Engineer: What surface does this 92-residue minibinder cover? Its target is a bacterial HTH arsR-type domain-containing protein.

Target sequence: MPRELTHPDLEAVTLAKVLSALGDPVRLHVMNIIADGNEHTRQDFNVQLAQSTFSHHIKVLRDAGLLLQRMEGTRCYVSLRDEARDRFAAVLDSVLATDRAERVK

Starting binder: PSIEEILDEVVEEVESELVYDYVGAILEFIEEIEALGVDPDDLDEIERIYDEFARDMIEMDEELREDPRARRRFRREFIEAVREALRRLREQ

Here is the predicted structure of the unmutated complex.
């Protein structure tokens, strides 16, 4: 039977946890890409990271309730969690827009 | 079948969610073992390479860093998945 990954109950996720998860340039980059509402694979993020480092960042975002991770065998598909988009819209919109402005240099 | 197809089957048998979280690292490790020409039955050598490979992973993951029992279970299951995948590949 396929193993399913645990996603937190968003009622248990604090703003501090969300802000902590967003406090990293790689995780901000991931969030900006999945903000389009589509599923993405690692290659869509165009990062030069070891697989374990990428997996860590995905786990941090999933544990903060921001990212939905779906596995097909070894393939990892990630998307913005709809409930998180609805609940944390103001935080996400402001933070991610600021991140995009900083990256345009 | 490719090593990726074999690992697809092996990871469905993994019990620990933490090991399953790092399935990409398992594939990366297997590729390193094959590149080094290590005998899949040489557990001592595989464990030595794991200890070096996993150092950064353990440092950055809070659960692995702070919980020795989780770290030991992770190590055991990670290496078991690697060895099973390599065993199946050899039988092709």
């Amino acid at each position: 039977m396929p193993r399913e990954l645990t996603h937190p109950d968003l009622e248990a996720v604090t703003l501090a946890k969300v802000l902590s998860a967003l406090g990293d340039p790689v995780r901000l980059h991931v969030m900006n890409i999945i903000a389009d509402g589509n599923e993405h694979t690692r290659q869509d993020f165009n990062v030069q990271l070891a697989q374990s480092t990428f997996s860590h960042h995905i786990k941090v975002l999933r544990d903060a309730g921001l990212l939905l991770q779906r596995m097909e065998g070894t393939r990892c598909y990630v998307s913005l969690r709809d409930e998180a988009r609805d609940r944390f819209a103001a935080v996400l919109d402001s933070v991610l827009a600021t991140d995009r402005a900083e990256r345009v240099k | 079948p490719s090593i990726e197809e074999i690992l697809d089957e092996v990871v469905e048998e993994v019990e620990s969610e933490l090991v399953y979280d790092y399935v990409g690292a398992i594939l990366e490790f297997i590729e390193e073992i094959e590149a080094l020409g290590v005998d899949p039955d040489d557990l001592d050598e595989i464990e030595r390479i794991y200890d070096e490979f996993a150092r950064d992973m353990i440092e950055m993951d809070e659960e692995l860093r702070e919980d020795p029992r989780a770290r030991r279970r992770f190590r055991r299951e990670f290496i078991e998945a690697v060895r099973e995948a390599l065993r199946r590949l050899r039988e092709q």

Analyst: It covers the target's N-terminal loop around R3, L5 and T6, a helical face from Q51 to R62, and a patch formed by M71, G73 and T74. The binder's second helix supplies much of the contact. All structures and binding effects here are computed, and only experiments could confirm them.

Engineer: The first trial is E12→Y, in the binder's first helix. What happens?

Analyst: It ranks worse, so the start remains the working design. E12 only grazes target M1 and P2. The tyrosine variant has no reliably predicted pose, so contacts cannot explain the drop.

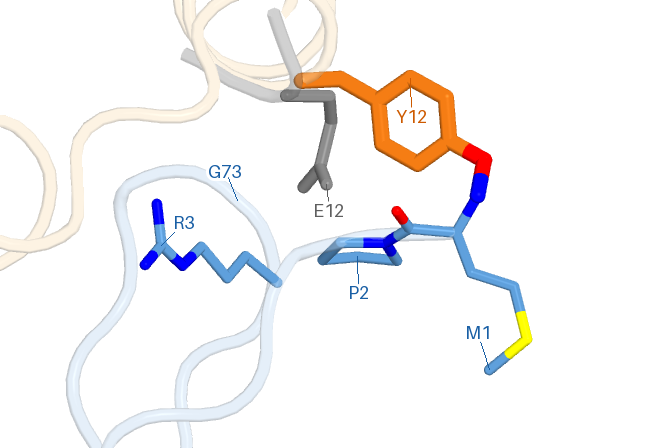
E12→Y near target M1, P2 and R3, with the old side chain gray, the new one orange and target residues blue. The close-ups each come from a single predicted structure, whose polar contacts are dashed; the text counts only contacts that most of the models share.

Engineer: What about L7→F + E28→A, in the first and second helices?

Analyst: That is a far poorer predicted binder. L7 rests against target T74, while E28 lies against target Q51 and hydrogen-bonds to its backbone. Alanine cannot make that side-chain bond, but the variant's placement is uncertain and either mutation could be responsible.

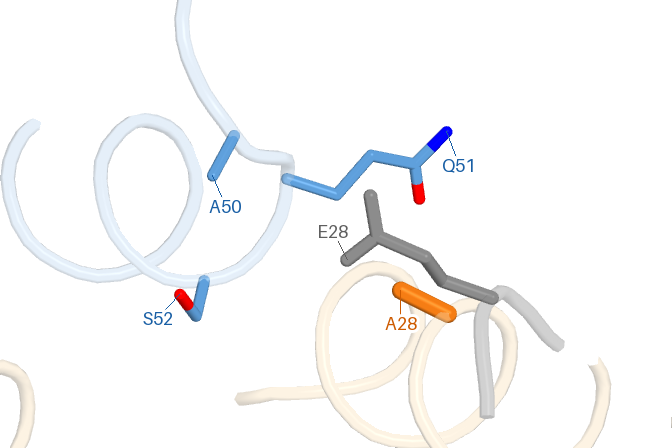
E28→A beside target A50, Q51 and S52.

Engineer: And L7→I + V11→L, both in the first helix?

Analyst: The predicted effect is negative. L7 and V11 sit against target T74 and G73, respectively. Both stay hydrophobic, so shape may matter, though there is no dependable pose to show how.

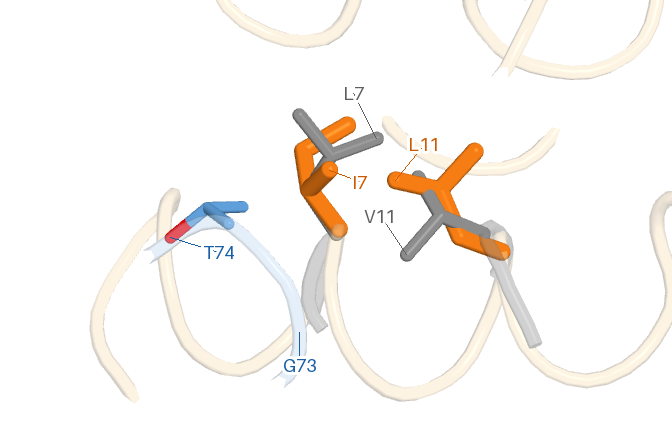
L7→I + V11→L near target G73 and T74.

Engineer: Next is E15→G + D21→T, in the first connecting loop and the second helix.

Analyst: This ranks far better and becomes the working design. G15 keeps the backbone hydrogen bond to target R3. Position 21 trades a salt bridge with target R62 for a hydrogen bond, and now leans on target K59. Binder S16 gains a backbone bond to target R3, and binder E63 a salt bridge with K59. Glycine may relax the loop while threonine adds packing, but their shares are not separated.

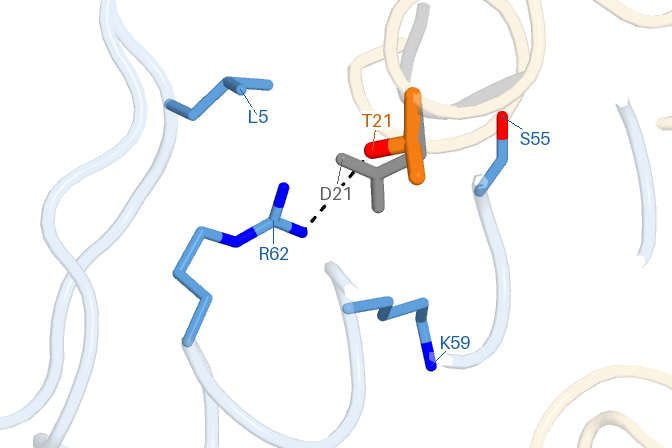
D21→T among target L5, S55, K59 and R62.

Engineer: What does T21→E do from there?

Analyst: The modelled interaction gets much weaker. Glutamate forms a salt bridge with target R62 and contacts target L5 and K59, yet binder G15 and S16 both lose their backbone bonds to target R3. Accommodating the longer side chain may displace that loop, despite the attractive charge pairing.

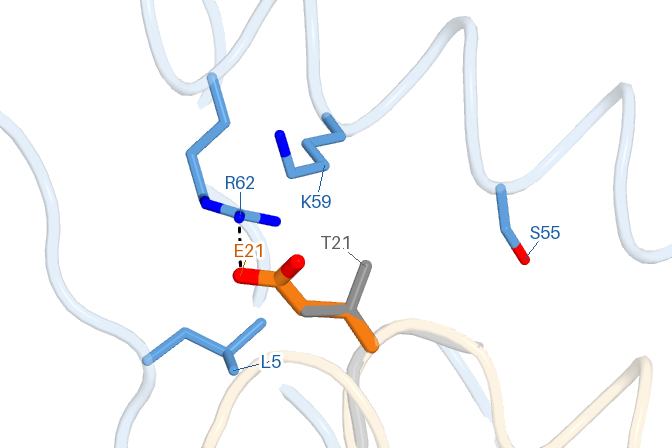
T21→E with target L5, K59 and R62.

Engineer: And the opposite charge, T21→K?

Analyst: By the model, it is far less likely to bind. No trustworthy pose emerges. Threonine's partners, target K59 and R62, are both positive, so a long lysine plausibly brings repulsion and crowding.

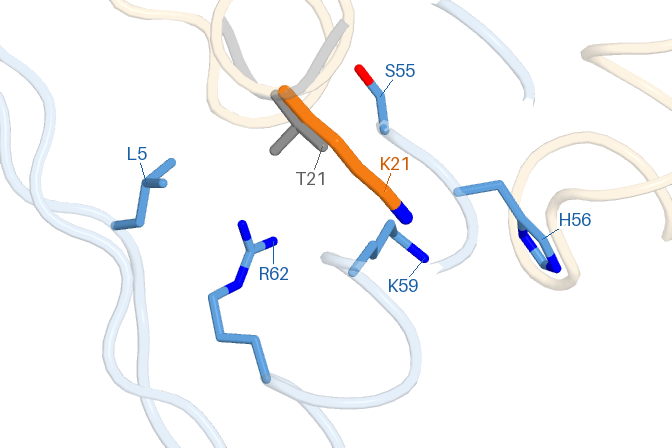
T21→K laid onto the earlier design's pose, near target K59 and R62.

Engineer: How does E12→Y fare on the current working design?

Analyst: Here it is a better predicted binder, and it is kept. Where glutamate only brushes target M1 and R3, tyrosine lies against both and hydrogen-bonds to the M1 backbone, although binder S16 loses its bond to R3. The same mutation ranks worse on the starting design, so its value apparently depends on G15, T21 or both.

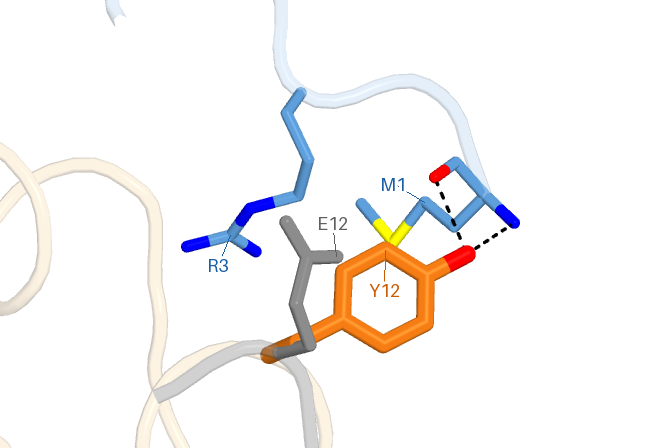
E12→Y beside target M1 and R3.

Engineer: What about S2→T + V23→I, at the binder's N-terminus and in its second helix?

Analyst: The ranking is about the same, so neither is adopted. Position 2 has no stable target contact, and either residue at 23 meets target T74. Binder Y20 gains contact with target L5 but loses a bond to the target G73 backbone. Binder L7 leaves T74, and Y12 loses its bond to target M1. These shifts may offset one another.

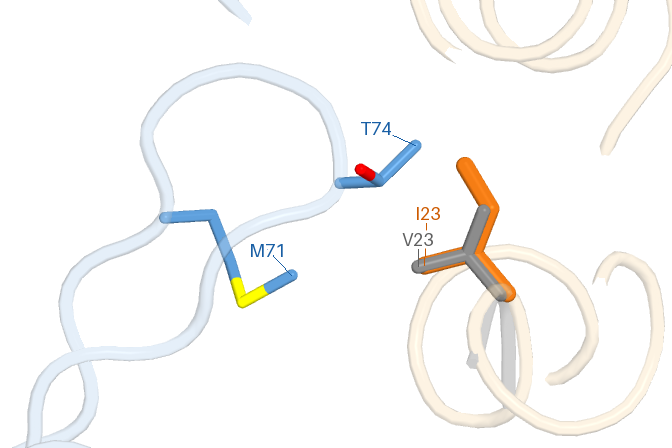
V23→I near target M71 and T74.

Engineer: And I26→L, also in the second helix?

Analyst: The predicted effect is neutral, and I26 stays. Neither side chain steadily reaches the target. Binder L27 takes up contact with target T74 as L7 gives it up, possibly an even trade.

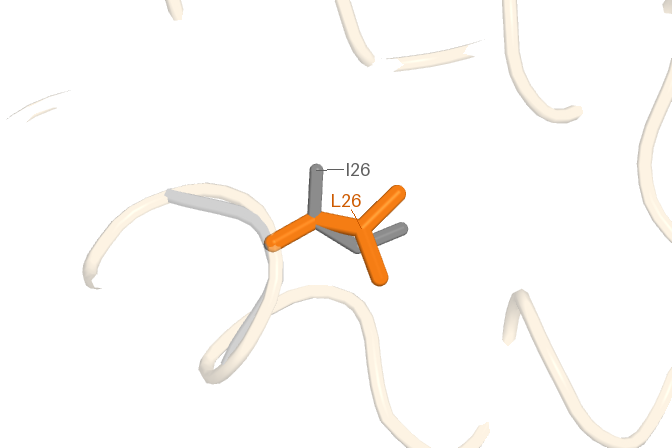
I26→L, with no target residue close enough to be drawn.

Engineer: The next trial combines V23→I + F53→L + I58→V + L89→A, across the second, third and fifth helices.

Analyst: The predicted effect is positive, and all four enter the working design. I23 keeps the contact with target T74, L53 newly grazes target S52, and positions 58 and 89 still have no lasting target contact. Binder Y20 gains target L5 and A25 gains target Q51, while L7 leaves T74 and Y12 loses its bond to target M1. Repacking within the binder may adjust its fit, but no single mutation can take the credit.

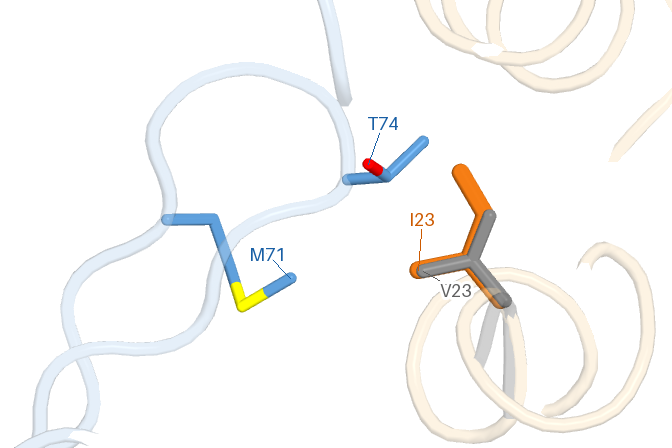
V23→I alongside target M71 and T74.

Engineer: What does L18→W do, early in the second helix?

Analyst: It ranks far worse. Both side chains rest against target K59, so the contacts do not explain the loss. The bulky ring may fit less well than leucine along lysine's hydrocarbon stem.

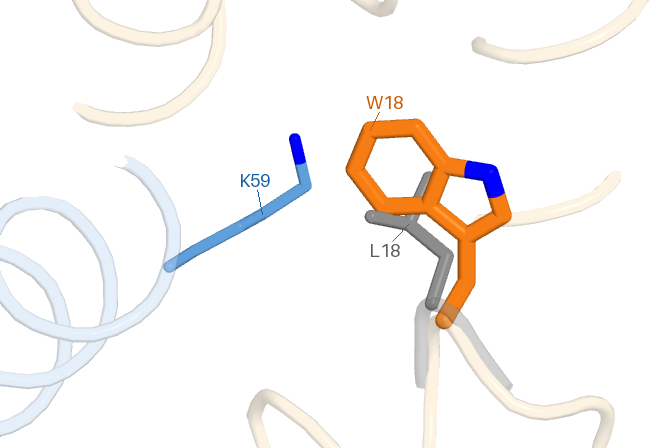
L18→W beside target K59.

Engineer: How about Y12→E + I23→V + G24→P + L53→F, spanning the first three helices?

Analyst: The result is a much poorer predicted binder. Position 12 loses its light touch on target R3, as 53 does on target S52, while V23 still meets target T74 and binder L7 regains it. P24 presses closer to target Q51 than glycine does, but binder A25 loses that contact. Proline lacks the backbone hydrogen a helix needs and may distort this one, though the three reversions could also contribute.

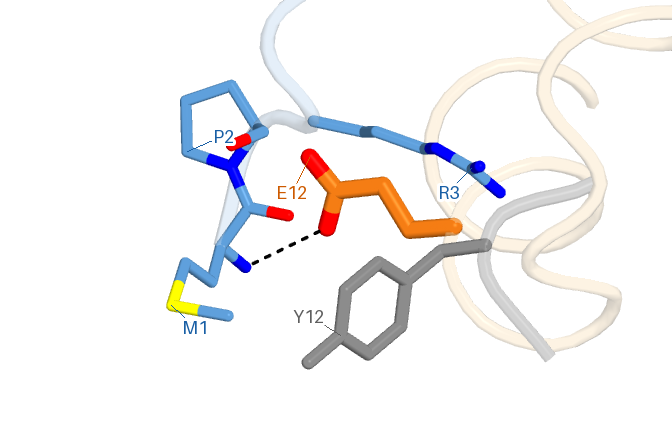
Y12→E near target M1, P2 and R3.

Engineer: And E4→I + E63→P, in the first and fourth helices?

Analyst: Binding becomes far less likely, by the model. I4 settles against target T74, which glutamate only skims, but P63 gives up the salt bridge with target K59 and hardly reaches it. Losing that charge pair or disturbing the helix may outweigh the new packing, although neither mutation is tested alone.

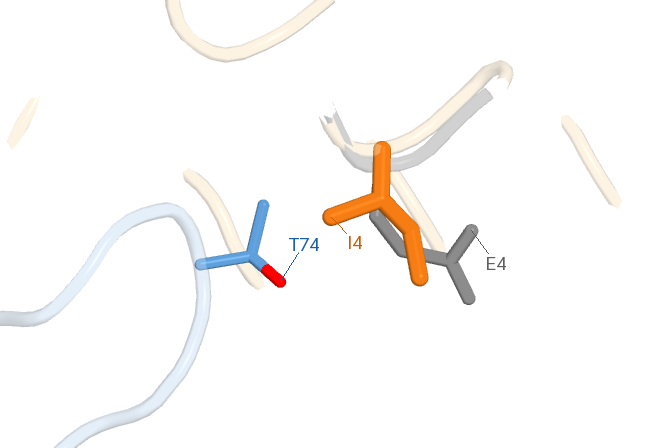
E4→I beside target T74.

Engineer: What about T21→S + A85→V, the latter in the fifth helix?

Analyst: The pair ranks worse. Serine keeps the hydrogen bond to target R62 but loses the packing against target K59, while binder L7 regains target T74. Position 85 makes no steady target contact either way. This suggests threonine's methyl group is useful, though V85 could have an indirect effect.

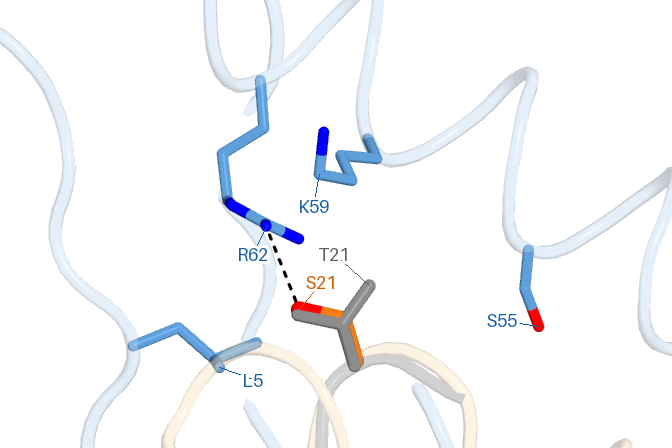
T21→S with target K59 and R62.

Engineer: What happens with I23→T alone?

Analyst: The predicted effect is strongly negative. Both residues contact target T74, so no lost partner accounts for it. Threonine resembles valine in shape but carries a hydroxyl, which suggests that this spot prefers a nonpolar surface.

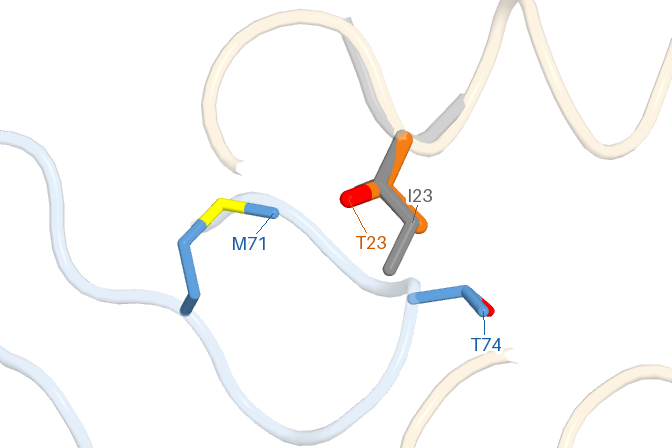
I23→T near target M71 and T74.

Engineer: And E17→H, near the start of the second helix?

Analyst: The modelled interaction gets weaker. Glutamate lies against target L5 and T6 and hydrogen-bonds to both the backbone and side chain of T6. Histidine only brushes those residues, probably because its ring cannot reproduce the reach and paired oxygens of the carboxylate.

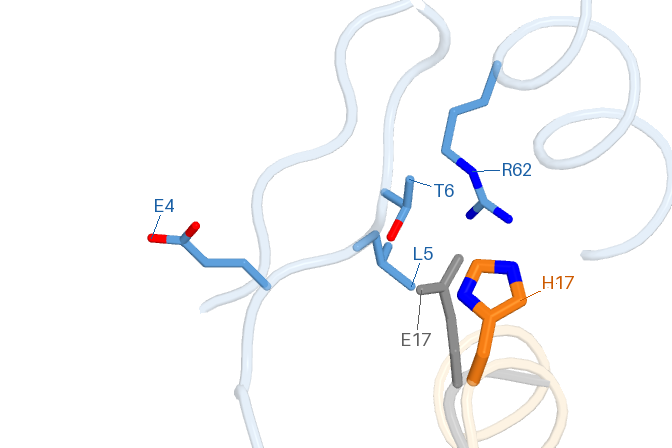
E17→H beside target L5 and T6.

Engineer: How does Y12→E + G15→E + T21→D + M60→F fare, with position 60 in the third helix?

Analyst: It ranks far worse. E12 only skims target R3, and E15 loses the backbone bond to it. D21 keeps target K59, forms a salt bridge with R62 and adds a backbone bond to S55. F60 adds target S52 to methionine's contacts with T53 and H56, and binder L7 regains target T74. However, binder Y20 loses target L5 and M71. A looser hold on the target's N-terminal loop may outweigh the gains, but the cause cannot be pinned on one mutation.

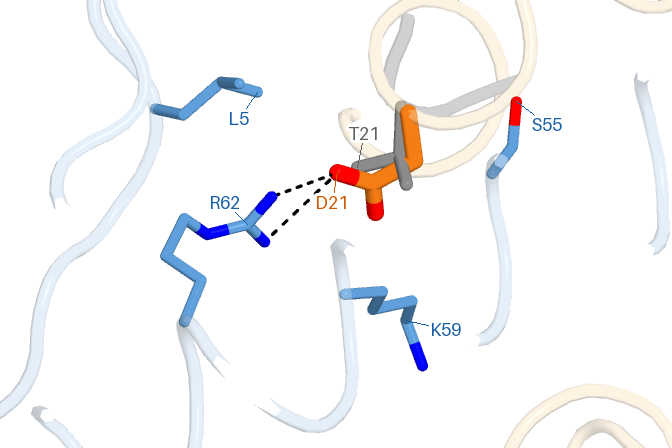
T21→D among target S55, K59 and R62.

Engineer: And S2→T + Y12→E + I23→L + E34→Y, with position 34 in the second helix?

Analyst: That makes a poorer predicted binder. Positions 2 and 34 have no stable target contact before or after, and E12 retains only a faint touch on target M1. L23 skims target M71, G73 and T74 instead of resting on T74. Binder T21 gains a backbone bond to target S55, but Y20 again loses target L5 and M71. Leucine's different branching may fit less well, though it is not isolated here.

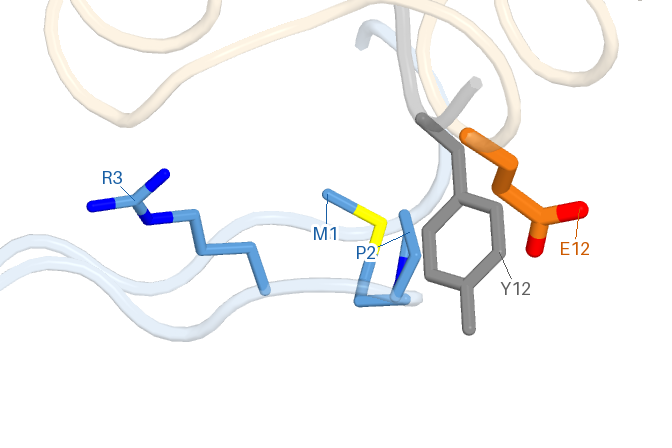
Y12→E alongside target M1, P2 and R3.

Engineer: Which design comes out best overall?

Analyst: It is the working design carrying E12→Y + E15→G + D21→T + V23→I + F53→L + I58→V + L89→A. It ranks far better than the start, and its interface is confidently predicted.

Final sequence: PSIEEILDEVVYEVGSELVYTYIGAILEFIEEIEALGVDPDDLDEIERIYDELARDMVEMDEELREDPRARRRFRREFIEAVREALRRAREQ

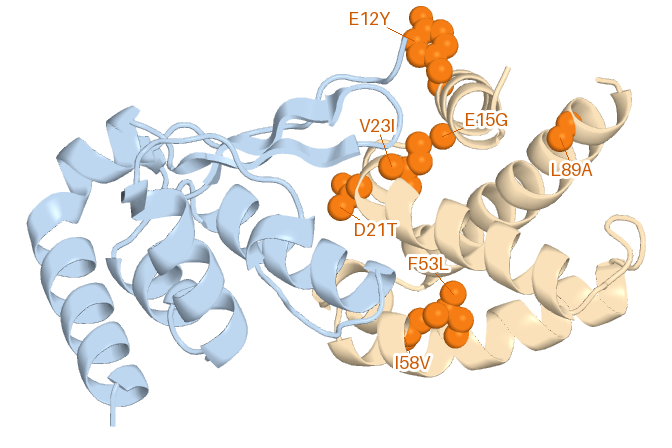
The final complex, with the target pale blue, the binder pale orange and side chains that differ from the start as orange spheres.

Engineer: So what does this target want from a binder?

Analyst: Along the target's N-terminal loop, the predictions favor a backbone bond from binder G15 to R3, a glutamate at 17 bonding to T6, and the aromatic Y20 spanning target R3, L5 and M71. Tyrosine at 12 helps once G15 and T21 are present, though its final contact is light.

On the helical face, they favor a small, neutral threonine at 21, reaching both target K59 and R62. Binder L18 also lies against K59, while the acidic D61 and E63 pair with its charge. Binder Y22, A25, E28, M57 and M60 cover the target from Q51 to H56, though none is tested alone. Against target T74, they favor nonpolar isoleucine or valine at 23.

The predictions argue against long charged residues at 21, tryptophan at 18, threonine at 23 and histidine at 17, and less certainly against prolines in the contacting helices. They also suggest that a new salt bridge is a poor trade when it costs the hold on the target's N-terminal loop.